# A nanobody against the helical face of a YkoF-type protein

The surface this nanobody covers is mostly helical, with charged side chains surrounding a small hydrophobic patch and a loop at its edge. It belongs to a bacterial thiamin/hydroxymethyl pyrimidine-binding YkoF putative domain-containing protein, possibly represented here by just one domain.

Target sequence: MLITAQFSIYPLKVENYGDYVYDTVRIVKSFGLDVTVGPTSSVTYGDSELIFKAFNEVMRQFEGKVHFVFVITLSNACPKP

Starting nanobody: DVQLQASGGGSVQAGGSLRLSCVASQNISNFESVGWYRQVPGSQRERVALIVYDETFFAGSVEGRFTISRDNAKNSIYLQMNNLKPEDSAVYYCRASSDGSYWGQGTQVTVSS

Structure prediction before any mutation:
Amino acid sequence: MLITAQFSIYPLKVENYGDYVYDTVRIVKSFGLDVTVGPTSSVTYGDSELIFKAFNEVMRQFEGKVHFVFVITLSNACPKP
Amino acid sequence: DVQLQASGGGSVQAGGSLRLSCVASQNISNFESVGWYRQVPGSQRERVALIVYDETFFAGSVEGRFTISRDNAKNSIYLQMNNLKPEDSAVYYCRASSDGSYWGQGTQVTVSS
């Protein structure tokens, strides 16, 4: 189903947290998803299966490297622009 | 500059099968994302199948009928299309992506009822 996903990642106890934020956006884009980067969070829109695969890949690539909080808000109520 | 050569298109009756191939001029392991898109006249290209990292994705309209694979030794990406339907008729394009996108020329698939 088509959804909007707002997401942000908060790496914990690291000096290079900006690298992980950048990589999160890069990984989501690599799934063919457009990402709008905002001041506190990013937004993508697309097929829910593809978006969940992208988010899972972010978590998989950070496994064992950094502890994080990944905040994800999903909606099916936003009209396509 | 990366070049992609797509082939394997053709005409087939509904229920038939085709196998598309795409050969890259560079090692396909250098790309984070490889896959196939399709386009009918008057529409935007639609995502058909991707391999991204260790994940695969299929458009809902082709799931269960199409499979995608890569062969690093042959530098190739394949789309196996089974149980083809007239609505699968389109020009199919292969794509490879890392920090930019590279597209092959299209190969026509025509499915008659």

Every structure and binding outcome here is computed, and nothing has been measured. Numbering runs sequentially along each chain, without an antibody scheme. Each step makes substitutions in the template, meaning the best design so far.

At the start, the binder's CDR1 meets target R26 and S30. Its CDR2 covers target I27 and F31 and reaches across to K53, E57 and R60.

## CDR1 and CDR2 around target R26 and F31

With E32K, predicted binding comes out weaker than for the template. Binder E32, in CDR1, forms a salt bridge with target R26, whereas the lysine variant has no reliable placement. A positive charge facing the arginine would plausibly turn attraction into repulsion. The template stays.

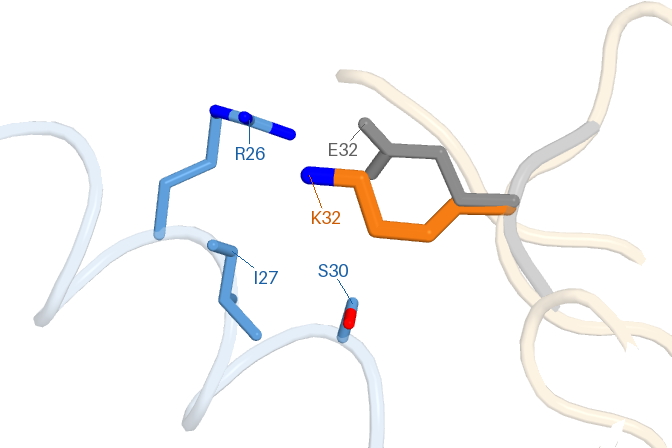
E32K laid onto the template's pose, with the old side chain gray, the new one orange, and target R26, I27 and S30 blue. In every panel, a dashed line is a polar contact in that particular model; the text counts only contacts that most of the models share.

Once Y53N+E55R+F57V is introduced, the nanobody becomes a weaker binder in the prediction, and the set is dropped. In the template's CDR2, Y53 hydrogen-bonds to target R26 and covers the hydrophobic patch, E55 pairs with target K53, and F57 rests on target D47 and L50. The variant's pose is uncertain. Losing two rings and reversing a charge could each contribute.

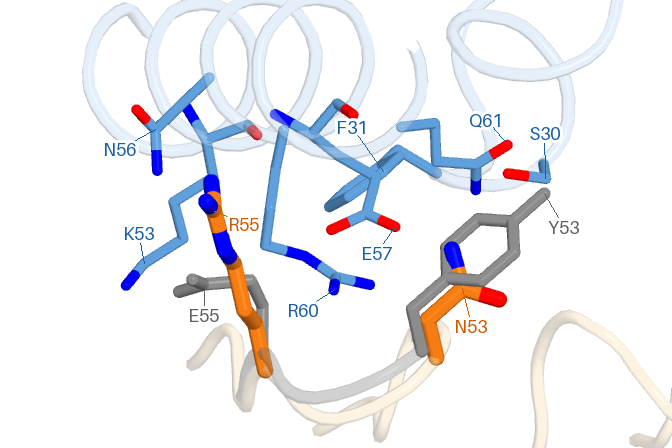
Y53N and E55R overlaid on the template's pose, near target F31, K53 and E57.

Taken as a set, S33Q+V52I+T56W appears to disfavor modelled binding and is not kept. Binder S33 hydrogen-bonds to the backbone of target S30, binder V52 sits against target S30 and F31, and binder T56 grazes target K53. All three side chains grow, so crowding is possible, but there is no dependable pose to confirm it.

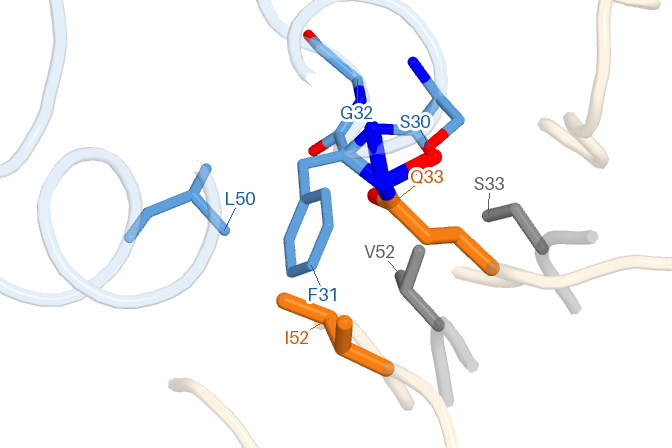
S33Q and V52I beside target S30, F31, G32 and L50.

E32D is expected to leave binding about as it is. The shorter aspartate still forms the salt bridge with target R26, while binder F57 loses touch with target D47. Set beside the lysine result, this suggests that charge matters more than reach here. The template keeps E32.

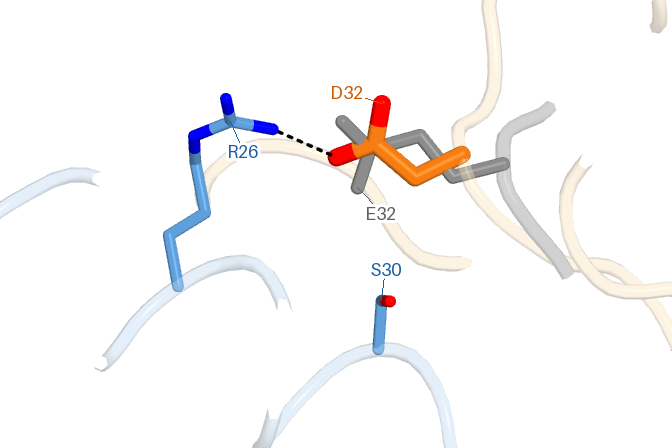
E32D with target R26 and S30.

## CDR3 and its neighbours along target Y22 to S30

The binder is altered by E32D+Y53F+D99Y. Its predicted grip tightens, and this becomes the template. In CDR3, D99 has no lasting contact, but Y99 lies against target Y22, V25 and R26. Binder D32 keeps the salt bridge and also leans on R26. Binder F53, lacking the hydroxyl, gives up the hydrogen bond to R26 and trades target F31 for Q61.

The whole pose shifts. Binder S33 presses onto target S30, and binder F57 onto target F31 and K53, while the salt bridges of binder D54 and E55 and a hydrogen bond from framework R47 disappear. The new surface covered by Y99 is an attractive explanation, though this step does not isolate it.

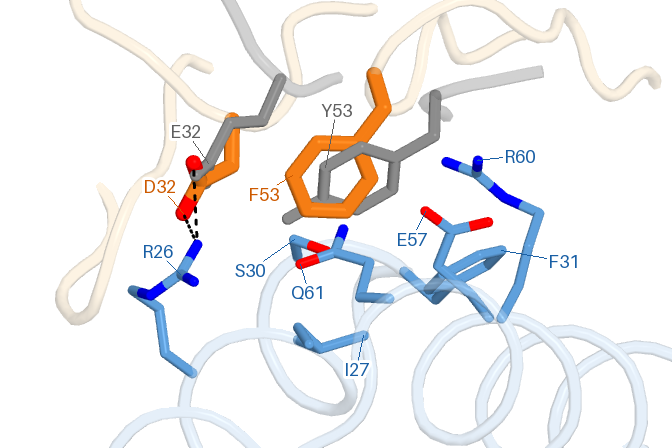
Y53F and E32D among target R26, I27, S30, F31, E57 and Q61.

Through S33T+F53H+Y99W, the computed affinity falls sharply, so the template stands. Three contact points change together: binder S33 on target S30, binder F53 over target I27, and binder Y99 beside target Y22. No trustworthy pose emerges. Histidine may be too polar or tryptophan too bulky, but the effects cannot be separated.

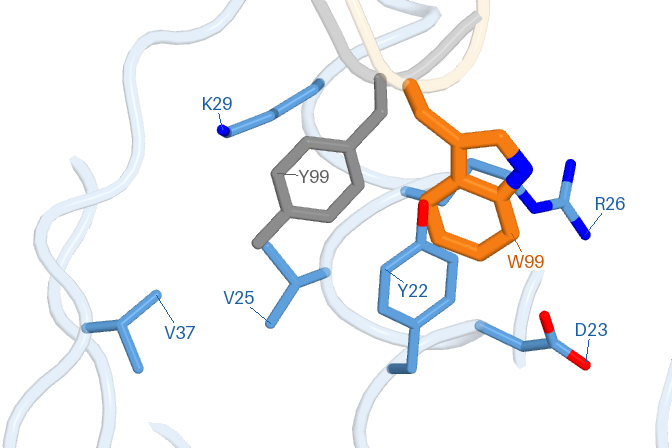
Y99W placed on the template's pose, with target Y22, V25, R26 and K29.

With L50E+R95Q+Y99F, predicted binding comes out far weaker, and the set is discarded. In the template, binder L50 touches target F31 and binder R95 hydrogen-bonds to the backbone of target K29. The variant cannot be placed with confidence. A carboxylate against the F31 ring would probably be costly, although losing the arginine or the hydroxyl of binder Y99 may also matter.

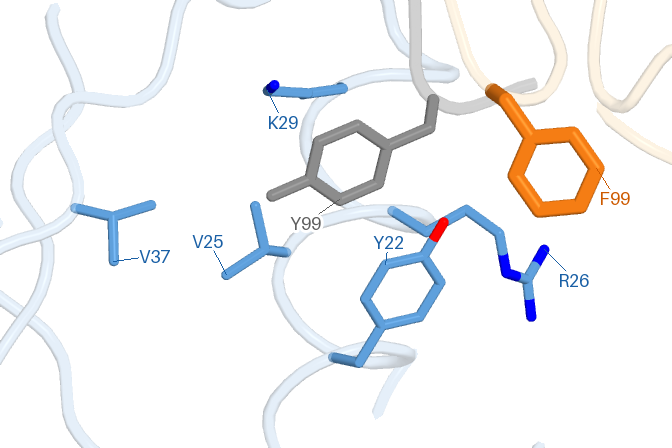
Y99F superposed on the template's pose, with target Y22, V25, R26 and K29.

Once S97I is introduced, the nanobody is predicted to bind far more tightly, and the substitution is carried forward. Binder S97, in CDR3, only brushes target K29 and S30, whereas isoleucine settles against S30. The hydrogen bond from binder R95 to the K29 backbone is lost. Presumably the branched hydrocarbon fills space that serine leaves open, more than repaying that loss.

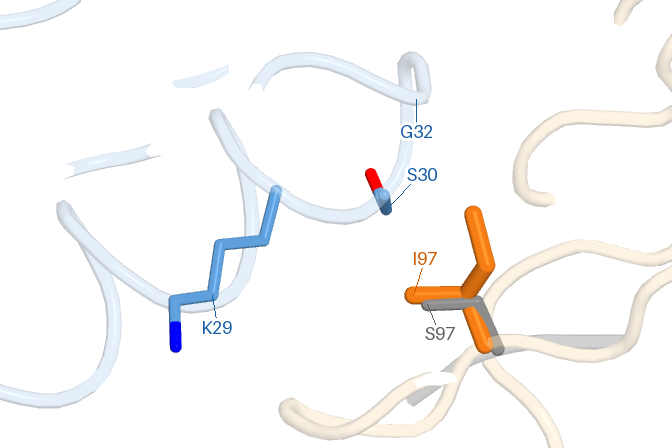
S97I next to target K29, S30 and G32.

Taken on its own, Y99I appears to disfavor binding in the model, so tyrosine stays. By now binder Y99 spans target Y22, V25, R26 and K29. Isoleucine scarcely reaches Y22, and binder D32 also loses its packing against R26. Hydrophobic character alone seems insufficient where a long, flat side chain can lie along the helix.

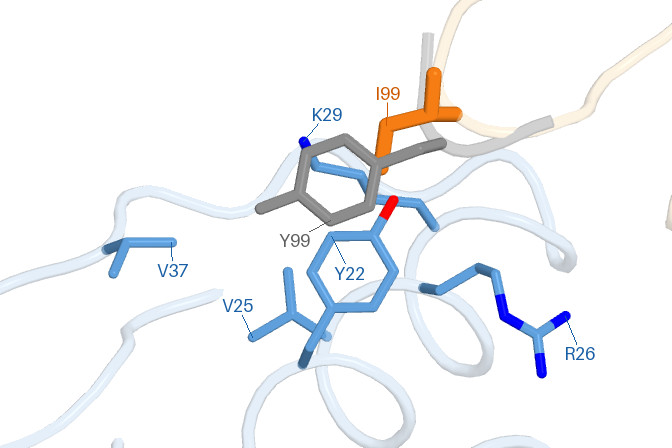
Y99I facing target Y22, V25, R26 and K29.

## The R26 salt bridge and the patch around target F31

D32I is expected to weaken binding greatly and is not adopted. Binder D32 nestles against target R26 and S30 and pairs with the arginine's charge. Isoleucine cannot make that pair, and the variant has no well-defined pose. This strengthens the inference that the position needs an acid.

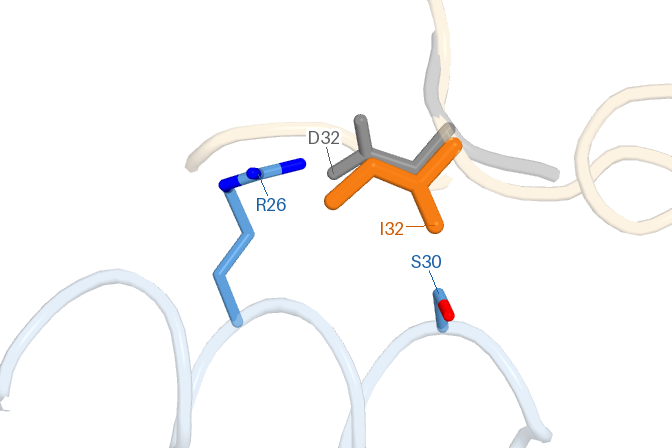
D32I laid onto the template's pose beside target R26 and S30.

The binder is altered by F57L. Its modelled grip tightens, giving a new template. Leucine touches target F31 and K53 just as phenylalanine does, so its own contacts do not explain the gain. Nearby, however, binder F53 picks up target F31, suggesting that the smaller side chain lets CDR2 seat more closely.

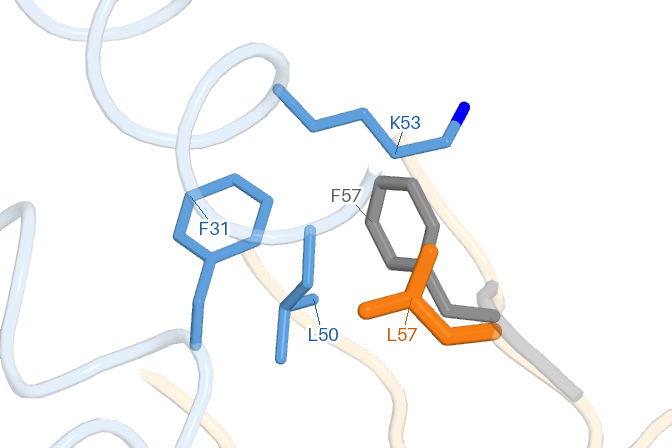
F57L against target F31, L50 and K53.

Through S33Y+L50V+R95H, predicted affinity falls steeply, and the template is unchanged. Binder S33 fits closely against target S30 and binder L50 reaches target F31, while binder R95 only skims target G32. The variant's placement is unresolved. Tyrosine may overfill the serine's space and valine may fall short of F31, but neither is tested alone.

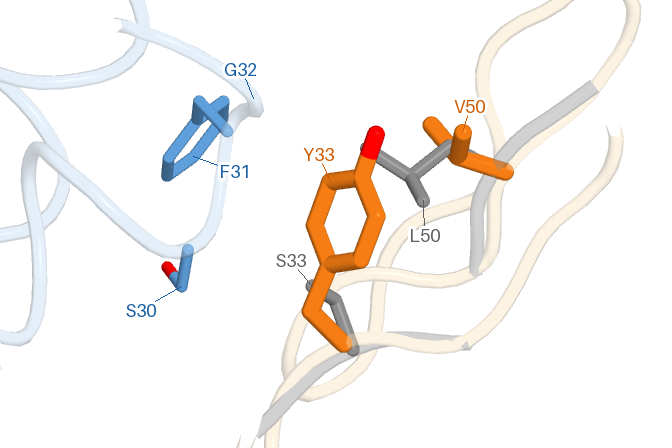
S33Y and L50V overlaid on the template's pose, with target S30, F31 and G32.

With D32S+S33G+F53L, computed binding comes out far weaker, and the set is left behind. It removes the charge paired with target R26, the side chain at target S30, and the ring spread across target I27, S30, F31, E57 and Q61. No convincing pose remains, perhaps because several supports shrink at once.

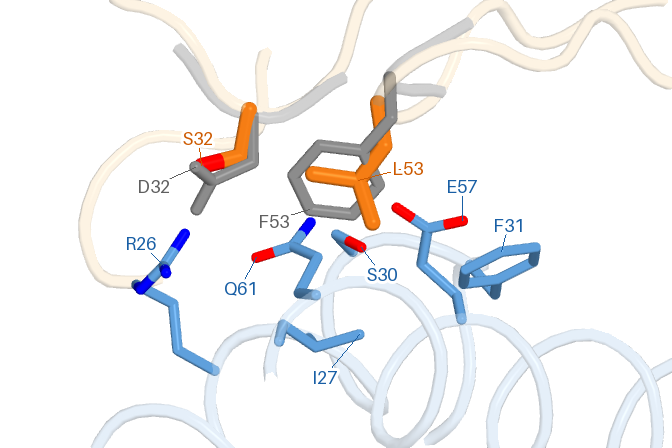
F53L and D32S placed on the template's pose, among target R26, I27, S30 and F31.

## The flanks at target Y22 and K53

Once Y99Q is introduced, the nanobody becomes a weaker binder in the prediction, and tyrosine is retained. Glutamine still rests on target Y22 but gives up V25, R26 and K29. A polar and an aliphatic replacement now both cover less of the helix, which points to the breadth of the tyrosine as the useful feature.

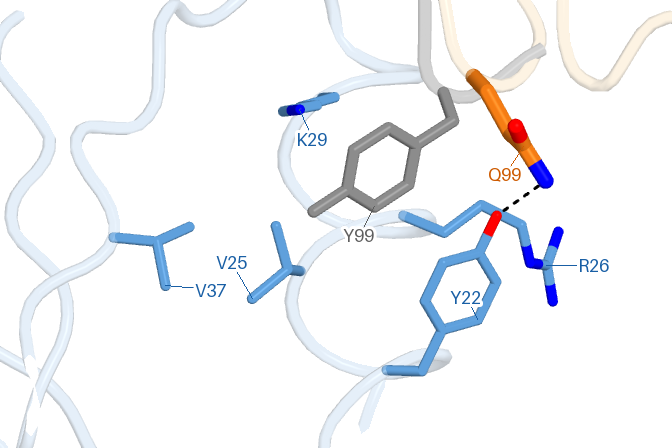
Y99Q alongside target Y22, V25, R26 and K29.

Taken together, D32Q+S33T+L57D appears to disfavor predicted binding strongly and is not kept. Binder Q32 hydrogen-bonds to target S30 but loses R26, while binder T33 preserves the serine's contacts. Binder D57 leaves target F31 and forms a salt bridge with target K53, as binder E55 loses the one it has regained there.

Binder L50 also comes off F31 and binder Y99 off target V25, although binder R47 and R95 gain contacts with target L50 and G32, respectively. The new interactions apparently cannot replace the R26 charge pair and the lost hydrophobic cover.

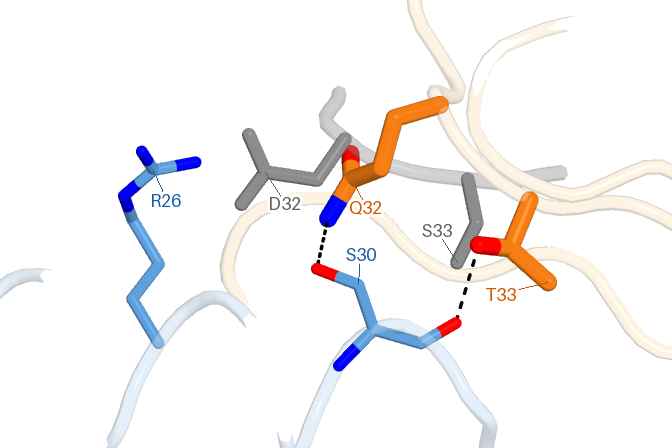
D32Q and S33T with target R26 and S30.

E55M+S98R+G100D is expected to improve binding and becomes the template. At binder position 55, methionine exchanges the salt bridge to target K53 for contact with target F31. Binder S98 has no persistent partner, whereas R98 lies against target R26 despite their like charges. Binder position 100 makes no steady contact before or after. Extra cover on F31 is a plausible cause, but no substitution can be credited individually.

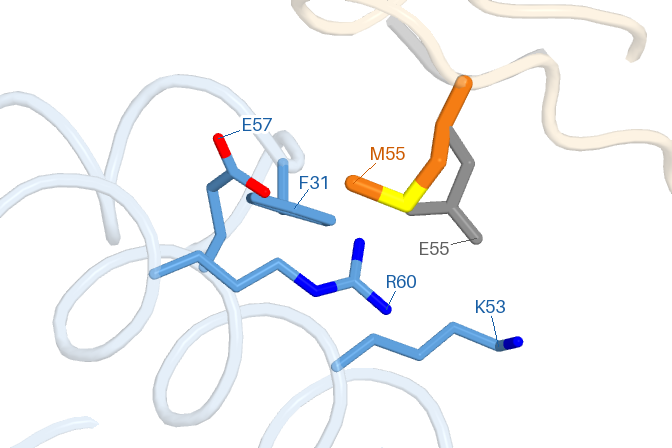
E55M near target F31, K53, E57 and R60.

## The assembled interface

The best design carries E32D+Y53F+E55M+F57L+S97I+S98R+D99Y+G100D. It is predicted to bind far better than the starting nanobody, with a confidently modelled interface.

Final nanobody: DVQLQASGGGSVQAGGSLRLSCVASQNISNFDSVGWYRQVPGSQRERVALIVFDMTLFAGSVEGRFTISRDNAKNSIYLQMNNLKPEDSAVYYCRAIRYDSYWGQGTQVTVSS

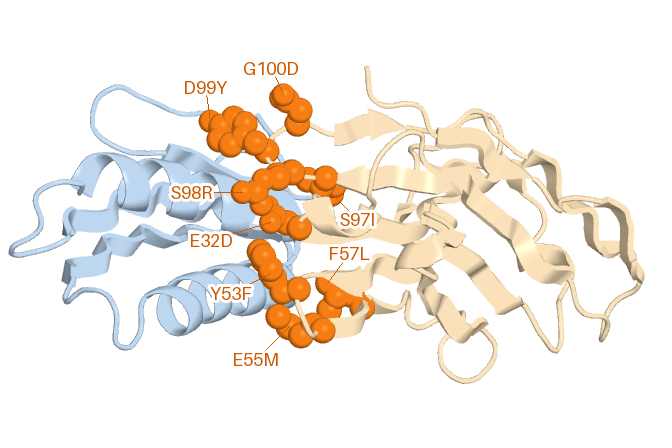
The whole final complex, with the target pale blue, the binder pale orange, and side chains that differ from the start as orange spheres.

The predictions favor an acid at binder position 32, either aspartate or glutamate, opposite target R26. Next to it, they favor keeping serine at 33 to hydrogen-bond with the backbone of target S30, although its replacements are tested only in combinations. In CDR3, the clearest preferences are isoleucine at 97, against target S30, and tyrosine at 99, stretched from target Y22 to K29.

Around target F31, they favor a hydrophobic CDR2 surface made of binder L50, V52, F53, M55 and L57. Fit seems to count for more than bulk, since leucine outperforms phenylalanine at 57. The evidence for the other four comes from grouped substitutions.

The choices to avoid, on these predictions, are lysine or isoleucine at binder position 32 and isoleucine or glutamine at 99. Less certainly, the same goes for acids at 50 or 57, large side chains at 33, and smaller or more polar replacements for the ring at 53.